# Fitting a minibinder to a bacterial acyl carrier protein

A serine flanked by aspartate and leucine is the landmark of this site on the target, a bacterial acyl carrier protein. In this family, that serine bears the phosphopantetheine arm that holds growing acyl chains.

Target sequence: MNDQMSLSNEIQTKVNDLFIKGFEIPSEKLTPTASLYEDLGLDSLDAVDMLVHLEETFKIKVDGERLMEVRTLQNVYDLVAEVARNAGSETVAQHAPALTANV

Starting minibinder, 81 residues: HSPIKFLVEDERIRNILEAIMIYFEKLGVELYDFIIPIKNEIAIRGEISKEEVEKVKEEFKDYAEIKRSKYGNILITFKEQ

In silico complex, binder last:
């Protein structure tokens, strides 16, 4: 339970830091419902750059087509969590019961 | 293998994009992914250099504006007509 909240908070913290440092977005604009394009002011090039940043930060690989699914900051958090979860499964071959035991 | 024609419905924009992609291939530029446009622009993940982007800008100046990020990703904005 608490370890899952810790991981979720870590993802959000790292993603928010990426937007603050990489795109110079004020932290007060980083709400989960904020639109990347309309509220945070990213253009399509920024979205591709964001993907590169995410891959480097979290050591993951994400298909660029996934960016068409991502509109809000929450969608970014969810994308990272999903991909990180899949990377963990390759260690346990889909057998990932209660994997939160600090493994 | 999603051909560009399935992702871009405007025939003129599709033809210009395909020509740009062929030009990048001739330059040996690696392009990995692309984002389908909401309007008349397409962002493409790649590792294009500043020198290479200037060649493409000049070659296609009548058809598109091209913008490069510090990572070598590009944004292509297609001109009207």
């Amino acid at each position: 339970m608490n370890d899952q909240m810790s991981l979720s908070n870590e993802i959000q913290t790292k993603v928010n830091d990426l937007f603050i440092k990489g795109f110079e977005i004020p932290s007060e604009k980083l709400t989960p419902t904020a639109s990347l394009y309309e509220d945070l002011g990213l253009d399509s090039l920024d979205a591709v750059d964001m993907l590169v940043h995410l891959e480097e930060t979290f050591k993951i690989k994400v298909d660029g087509e996934r960016l068409m699914e991502v509109r809000t900051l929450q969608n970014v958090y969810d994308l990272v969590a999903e991909v990180a979860r899949n990377a963990g499964s390759e260690t346990v071959a889909q057998h990932a019961p209660a994997l939160t035991a600090n493994v | 293998h999603s051909p560009i024609k399935f992702l871009v419905e405007d025939e003129r924009i599709r033809n210009i994009l395909e020509a740009i992609m062929i030009y990048f291939e001739k330059l040996g530029v690696e392009l990995y992914d692309f984002i389908i446009p909401i309007k008349n622009e397409i962002a493409i993940r790649g590792e294009i250099s500043k020198e290479e982007v200037e060649k493409v800008k000049e070659e296609f100046k009548d058809y598109a504006e091209i913008k490069r990020s510090k990572y070598g990703n590009i944004l292509i904005t297609f001109k009207e007509q």

Every structure and binding outcome here is computed, not measured.

The starting binder lays its β-sheet against the target helix containing that serine, S44, along with L45, V48, D49 and V52. Each new design mutates the best one so far, called the working design, and is compared with it.

## Design 1

Is I36N+E41D+R45E predicted to enhance affinity, reduce it or leave it unchanged?

To reduce it. Binder R45 originally rests on target V48 and forms a salt bridge with E55, so glutamate here may be repelled. E41D shortens the side chain that hydrogen-bonds to target S44, while binder I36 only grazes target M68. The mutant has no reliable pose to test these ideas against.

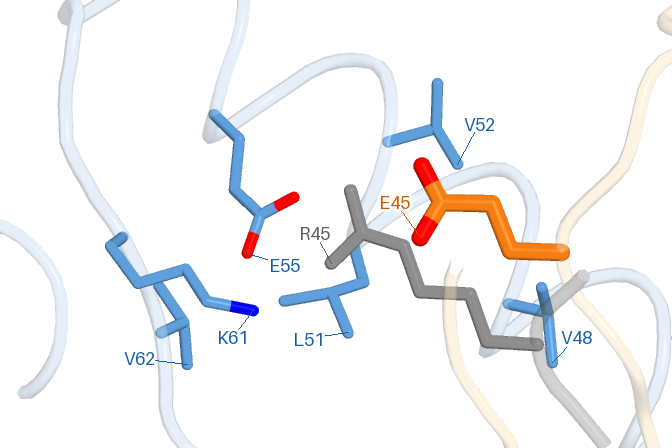
R45E near target V48, V52 and E55, with the old side chain gray, the new one orange and target residues blue. Dashes in these pictures mark polar contacts in a single prediction; a bond that most other predictions lack is treated as absent in the text.

## Design 2

Is the modelled effect of E41F+A43L+K67P on affinity positive, negative or null?

Strongly negative, with no dependable pose. Phenylalanine cannot keep binder E41's hydrogen bond to target S44, and leucine may crowd the spot where binder A43 meets that serine. Proline gives up binder K67's salt bridge to target D43 and probably distorts the third strand.

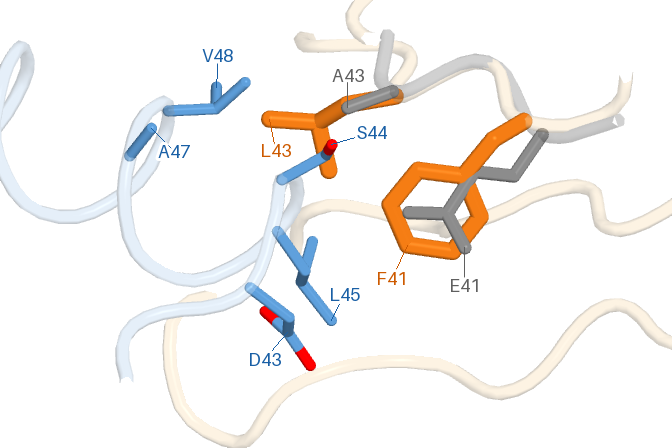
A43L and E41F, laid onto the earlier pose, beside target S44, L45 and V48.

## Design 3

At a best estimate, does I36V+R68K+Y71K strengthen, weaken or preserve binding?

It weakens binding greatly, by this prediction. Binder Y71 reaches from a loop to lie on target D49, V52 and H53, hydrogen-bonding to H53. Losing its broad ring is a plausible cause, since the other mutations are conservative and affect marginal contacts, but the mutant cannot be placed with confidence.

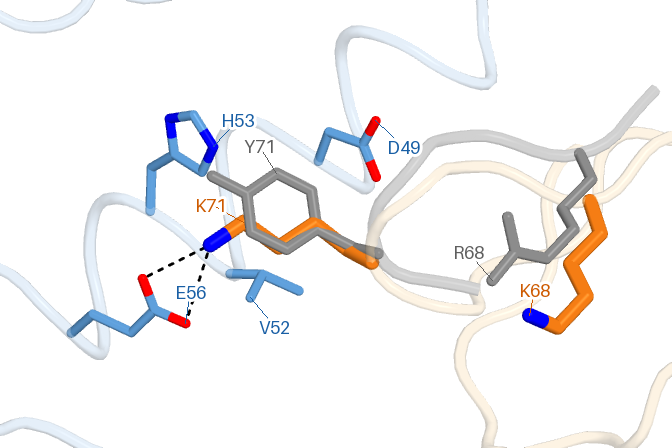
Y71K and R68K with target D49, V52 and H53.

## Design 4

What is the computed verdict on D33N+I38R+Y71K?

Detrimental, and the pose is uncertain. The binder again loses its tyrosine ring. D33N also removes the charge from a residue that hydrogen-bonds to the backbone of target G64, while binder I38 has no steady partner. The recurrence of Y71K casts suspicion on it without isolating it.

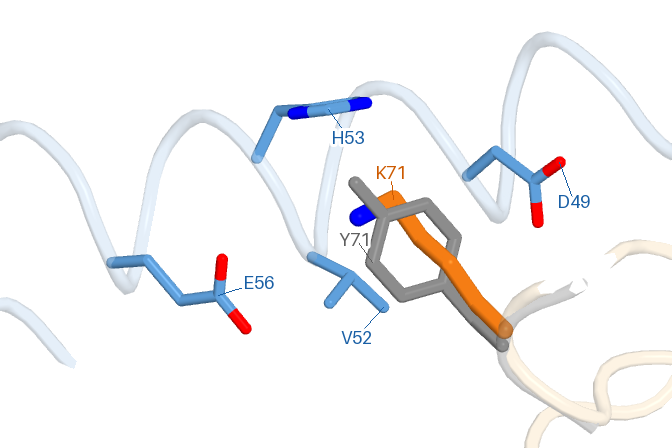
Y71K, laid onto the earlier pose, near target D49, V52 and H53.

## Design 5

Would you class A43M+Y71F+L75Q as affinity-enhancing, affinity-reducing or affinity-neutral?

Sharply affinity-reducing in the prediction, which yields no trustworthy pose. Phenylalanine keeps binder Y71's ring but lacks its hydrogen-bonding hydroxyl. Glutamine puts a polar group where binder L75 meets the hydrophobic target L45, and methionine adds bulk beside target S44. Any of these could be responsible.

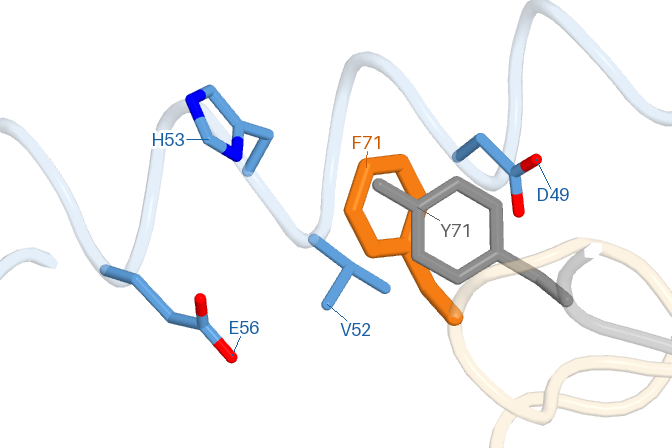
Y71F beside target D49, V52 and H53.

## Design 6

Does I38G+R45V+K67R have a positive, negative or null effect on predicted affinity?

Positive, and this becomes the working design. Binder V45 sits against target V52, replacing arginine's contacts with target V48 and E55. Valine favors β-strands and suits a hydrophobic neighbor, which may outweigh the lost salt bridge. Binder R67 keeps lysine's pairing with target D43 and contact with L45, and binder position 38 still has no steady partner.

The pose shifts, parting binder A43 from target S44 and breaking binder Y71's hydrogen bond to target H53. No single mutation can claim the gain.

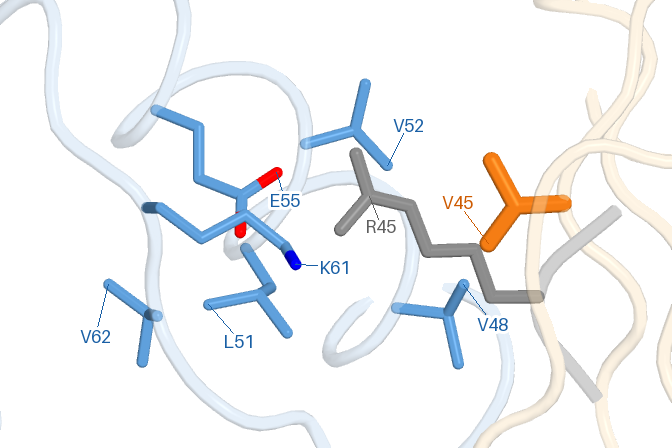
R45V among target V48, L51, V52 and E55.

## Design 7

Would you expect R67K+R68K+Y71K to strengthen, weaken or preserve binding?

It is predicted to weaken binding severely, leaving no credible pose. In the working design, binder Y71 lies on target D49 and H53 and hydrogen-bonds to the backbone of target G22. R67K restores a residue that already paired with target D43, and binder R68 hardly reaches the target, so the tyrosine is the likeliest loss to matter.

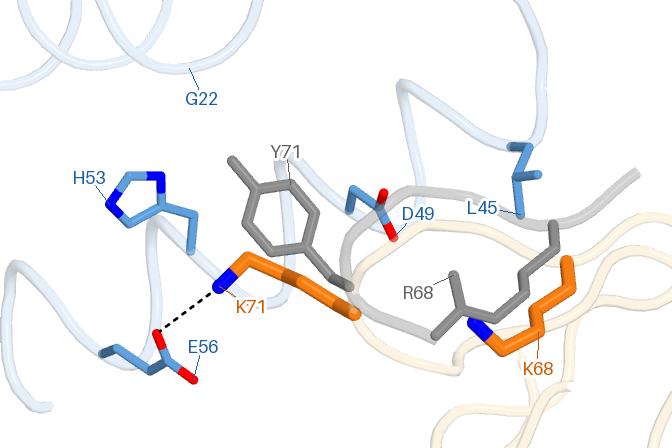
Y71K and R68K near target G22, L45, D49 and H53.

## Design 8

How do the predictions judge P37D+E41K+R67M?

Highly detrimental. Binder P37 and E41 both contact target S44, and these mutations charge the first and reverse the charge of the second. Methionine might still lean on target L45 but cannot reproduce binder R67's salt bridge to target D43. Without a reliable pose, the cause stays open.

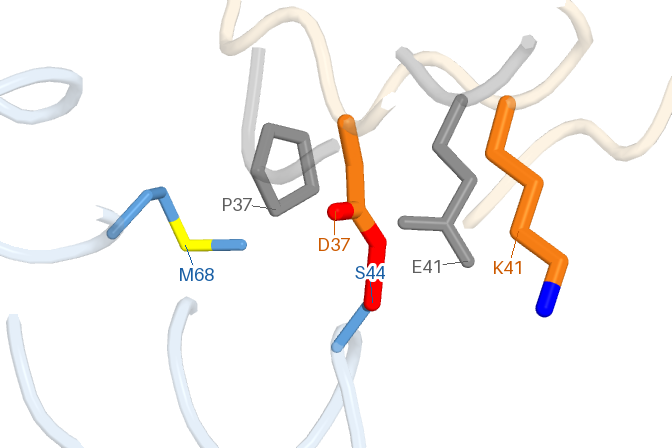
P37D and E41K with target S44 and M68.

## Design 9

Which category fits A43P+R67K+S69D: enhanced, reduced or unchanged affinity?

Greatly reduced, as modelled, with no settled placement. Binder S69 touches target L45 and hydrogen-bonds to D49, so aspartate would bring like charges together. Binder A43 now rests on target V48, and proline there, lacking a backbone NH, could disrupt the second strand.

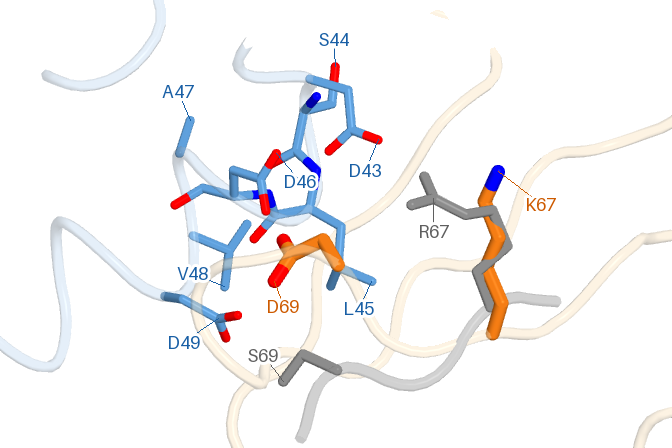
R67K and S69D, laid onto the earlier pose, near target D43, L45 and D49.

## Design 10

Is the computed affinity change from I35H+E41R+S69L positive, negative or null?

Negative by a wide margin. Histidine makes binder I35's contact with target V48 more polar, arginine reverses the charge facing target S44, and leucine removes the hydroxyl near target D49. The new pose is unresolved, but a need for a small hydrogen-bond donor at binder position 69 would fit both this result and S69D.

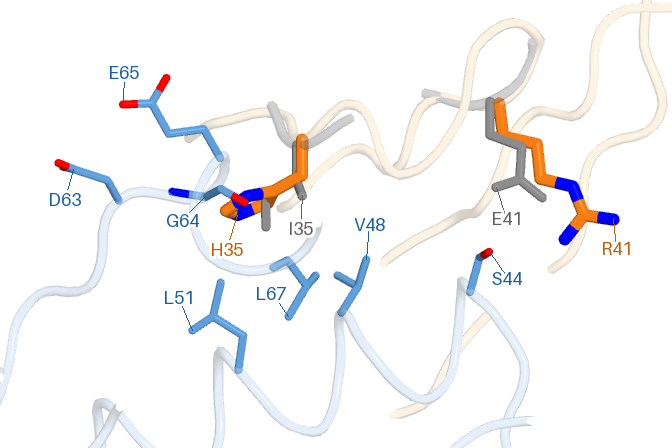
I35H and E41R, laid onto the earlier pose, near target S44, V48 and L51.

## Design 11

What is your estimate for E41Y+R67Q+N73S: stronger, weaker or preserved binding?

Much weaker, by this computation, and no convincing pose emerges. Each mutation alters a polar link: binder E41 to target S44, binder R67 to target D43, and binder N73 to target D49. Glutamine lacks the charge for a salt bridge, and serine may be too short to replace asparagine, which also touches target V48.

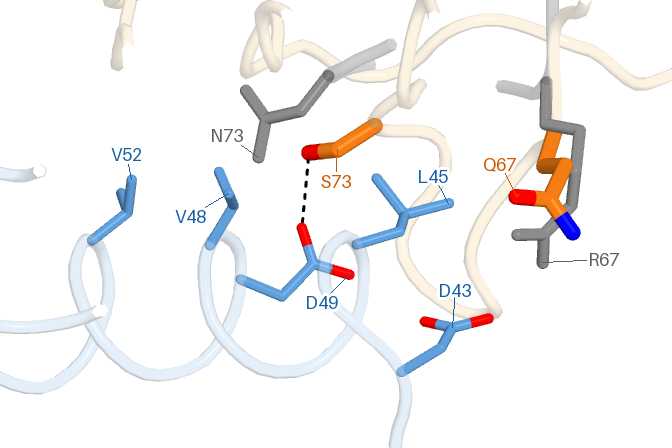
N73S and R67Q beside target D43, V48 and D49.

## Design 12

Predicted verdict on A43R+V45L+R67H?

Very detrimental. Binder A43 and V45 meet target V48 and V52 with compact hydrophobic side chains. Larger ones, especially charged arginine, may push the sheet off the helix, and mostly neutral histidine is a poor partner for target D43. The pose is too uncertain to confirm either idea.

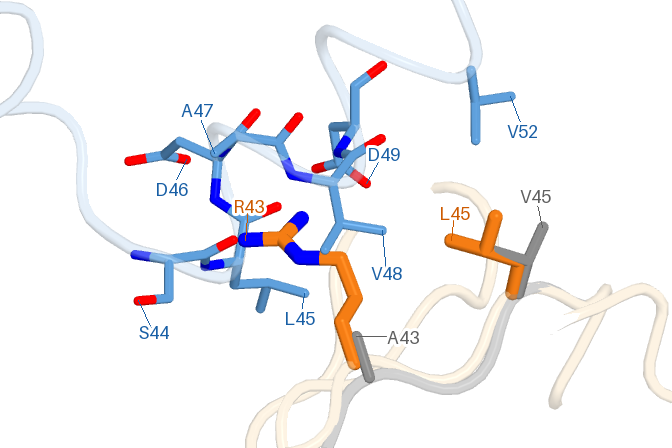
A43R and V45L, laid onto the earlier pose, facing target S44, V48 and V52.

## Design 13

Should P37M+G38K+E52Q be classed as enhancing, reducing or neutral for affinity?

Strongly enhancing in the prediction, so it becomes the working design. Where binder P37 touched target S44, M37 reaches target A47, V48, G64 and M68. Its flexible, nonpolar side chain plausibly fills a hollow between helices. Binder K38 only skims the target, and binder position 52 makes no steady contact before or after.

As the pose shifts, binder I35 moves from target V48 to L51, and binder I36 settles against target E65, making a backbone-to-backbone hydrogen bond. Methionine is the likeliest contributor, although it is not tested alone.

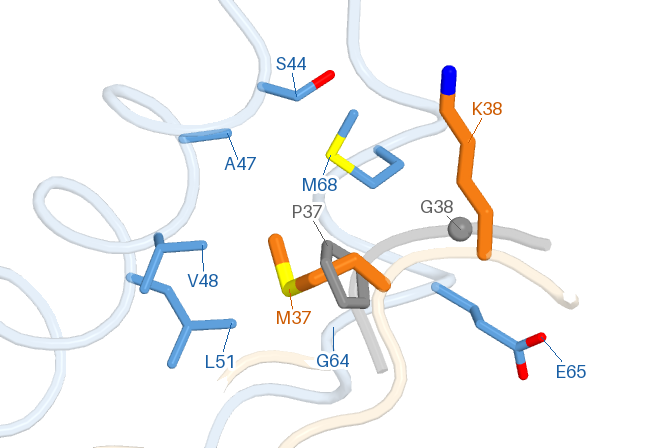
P37M and G38K, with the old binder laid onto the new pose, among target A47, V48, G64, E65 and M68.

## Design 14

Positive, negative or null: what does H1P+I4G+L17A do to expected affinity?

The effect is strongly negative. None of these binder positions holds a steady target contact, so direct interactions do not explain it. Trimming the helical I4 and L17 may loosen the binder's fold. The pose moves, and although binder I35 and M37 find new neighbors, I35 leaves target L51 and binder I36 loses its hold on target E65.

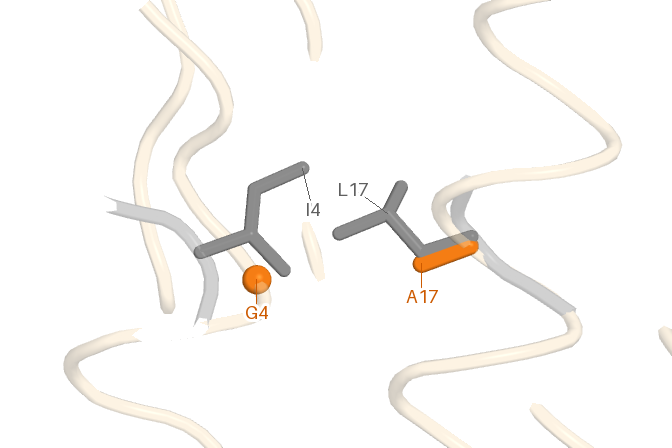
I4G and L17A, with the old binder laid onto the new pose and no target residue close enough to draw.

## Design 15

Is R67N+Y71L+L75T likely to strengthen, weaken or preserve binding?

It weakens modelled binding markedly. Binder N67 still touches target L45 but loses the salt bridge to D43. Binder L71 stays on target D49 and H53, though its loop trades hydrogen bonds with target G22 for backbone bonds to D49. Binder L75 covered target S44, L45 and V48, whereas threonine reaches only L45. The new bonds apparently cannot offset these losses.

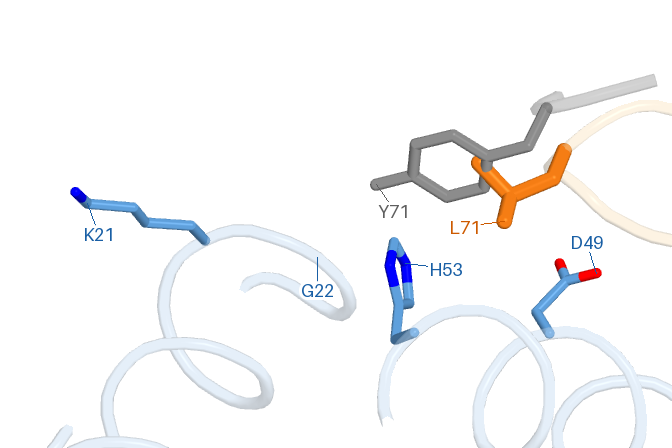
Y71L with target K21, G22, D49 and H53.

## Design 16

What verdict does the computation give S2D+D33K+I74L?

Heavily detrimental. Binder D33 pairs with target K61 in the working design, while K33 pairs with target E55 instead. The pose shifts, separating binder I35 from target L51 and binder I36 from target E65, despite new contacts elsewhere. The switched salt bridge may pull the first strand aside, since binder positions 2 and 74 have little or no target contact.

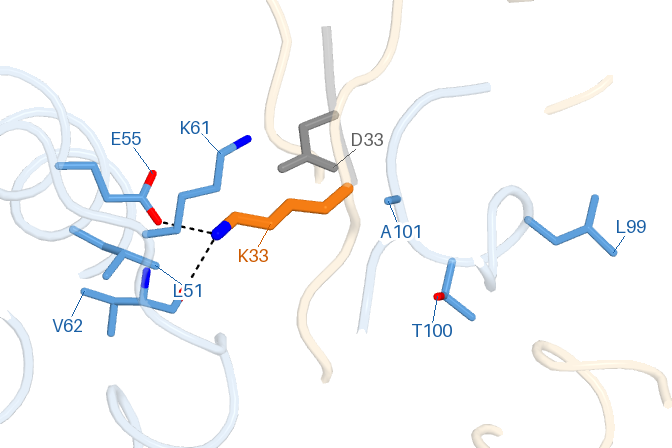
D33K near target L51, E55 and K61.

## Design 17

How would you categorize I35S+R67I+I74S: affinity-enhancing, affinity-reducing or affinity-neutral?

Affinity-reducing, as predicted. Binder S35 scarcely reaches target L51, on which isoleucine rested, and binder I67 keeps target L45 but cannot pair with D43. I74S removes a faint contact with target L45, and the hydrogen bonds of the binder's loop rearrange toward target D49. Lost hydrophobic contact and charge pairing probably both contribute.

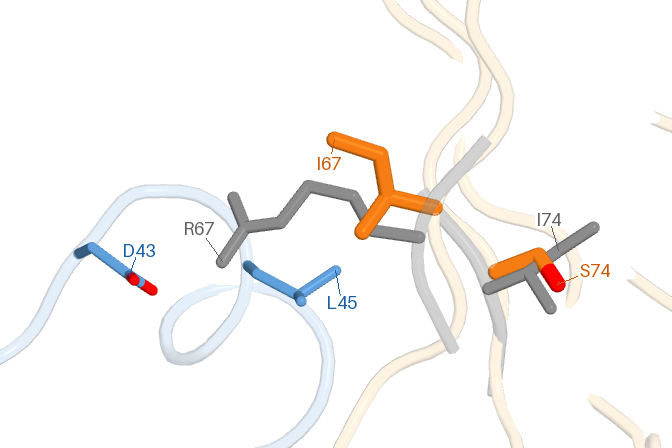
R67I and I74S beside target D43 and L45.

## Design 18

Is the predicted effect of H1S+F34D+A43M on affinity positive, negative or null?

Deeply negative, with no secure pose. Methionine may overfill the space between binder A43 and target V48. Binder H1 and F34 have no steady target partners, but F34 may support the fold beneath the first strand, a role poorly suited to aspartate.

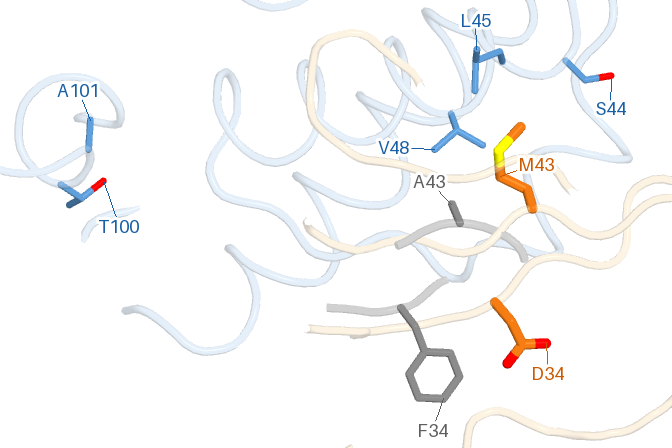
A43M and F34D with target S44, L45 and V48.

## Design 19

By your best estimate, does L31A+Y32K+K70F strengthen, weaken or preserve binding?

It roughly preserves predicted binding, and the working design stays as it is. Binder positions 31 and 32 lack steady target contacts in either version. Binder K70's hydrogen bond to the backbone of target G22 gives way to a glancing contact between phenylalanine and target D49, suggesting that this bond is dispensable.

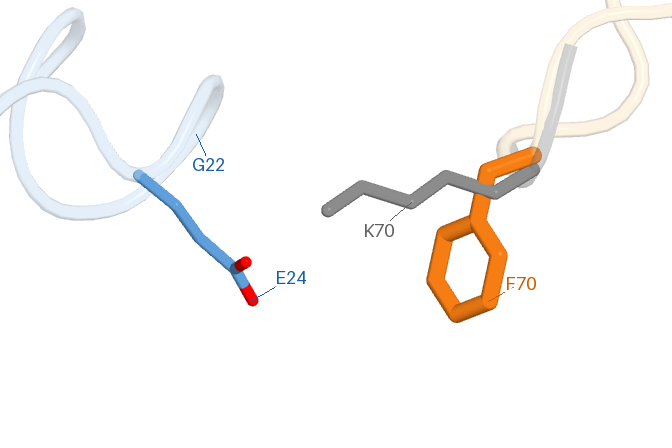
K70F near target G22 and E24.

## What this target wants from a binder

Design 13 is the best overall, carrying P37M+G38K+E52Q on top of I38G+R45V+K67R. It is predicted to bind far better than the start, with a confidently modelled interface.

Final sequence: HSPIKFLVEDERIRNILEAIMIYFEKLGVELYDFIIMKKNEIAIVGEISKEQVEKVKEEFKDYAEIRRSKYGNILITFKEQ

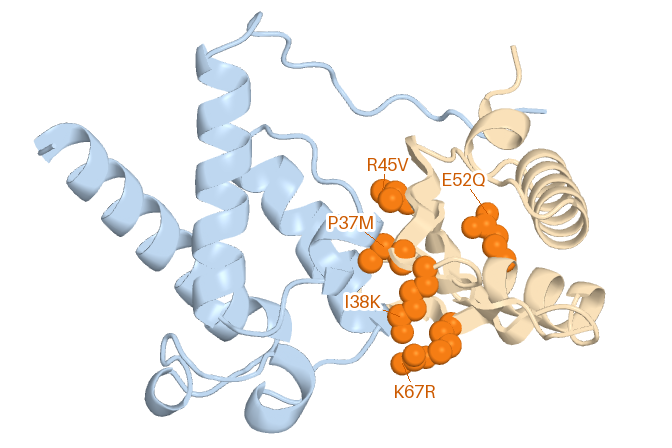
The final complex, with the target pale blue, the binder pale orange and side chains that differ from the start as orange spheres.

The predictions favor a hydrophobic sheet face matched in size to the target. On the binder, that means a long, flexible M37 reaching target A47, V48, G64 and M68, with compact A43 and V45 against target V48 and V52. Binder I35 covers target L51, and binder L75 spans target S44, L45 and V48.

Around this center they favor complementary polar groups: a positive residue at binder position 67 for target D43, a negative one at binder position 33 for target K61, and small neutral donors at binder positions 69 and 73 for target D49. Binder Y71 supplies a ring against target D49 and H53 and a hydrogen bond to G22, while the backbone of binder I36 bonds to that of target E65.

They disfavor bulk at binder position 43, new prolines within strands, acidic residues facing target D49 or E55, replacement of binder Y71, and removal of hydrophobic residues that may support the fold. Because the mutations always come in groups, each of these preferences remains an inference.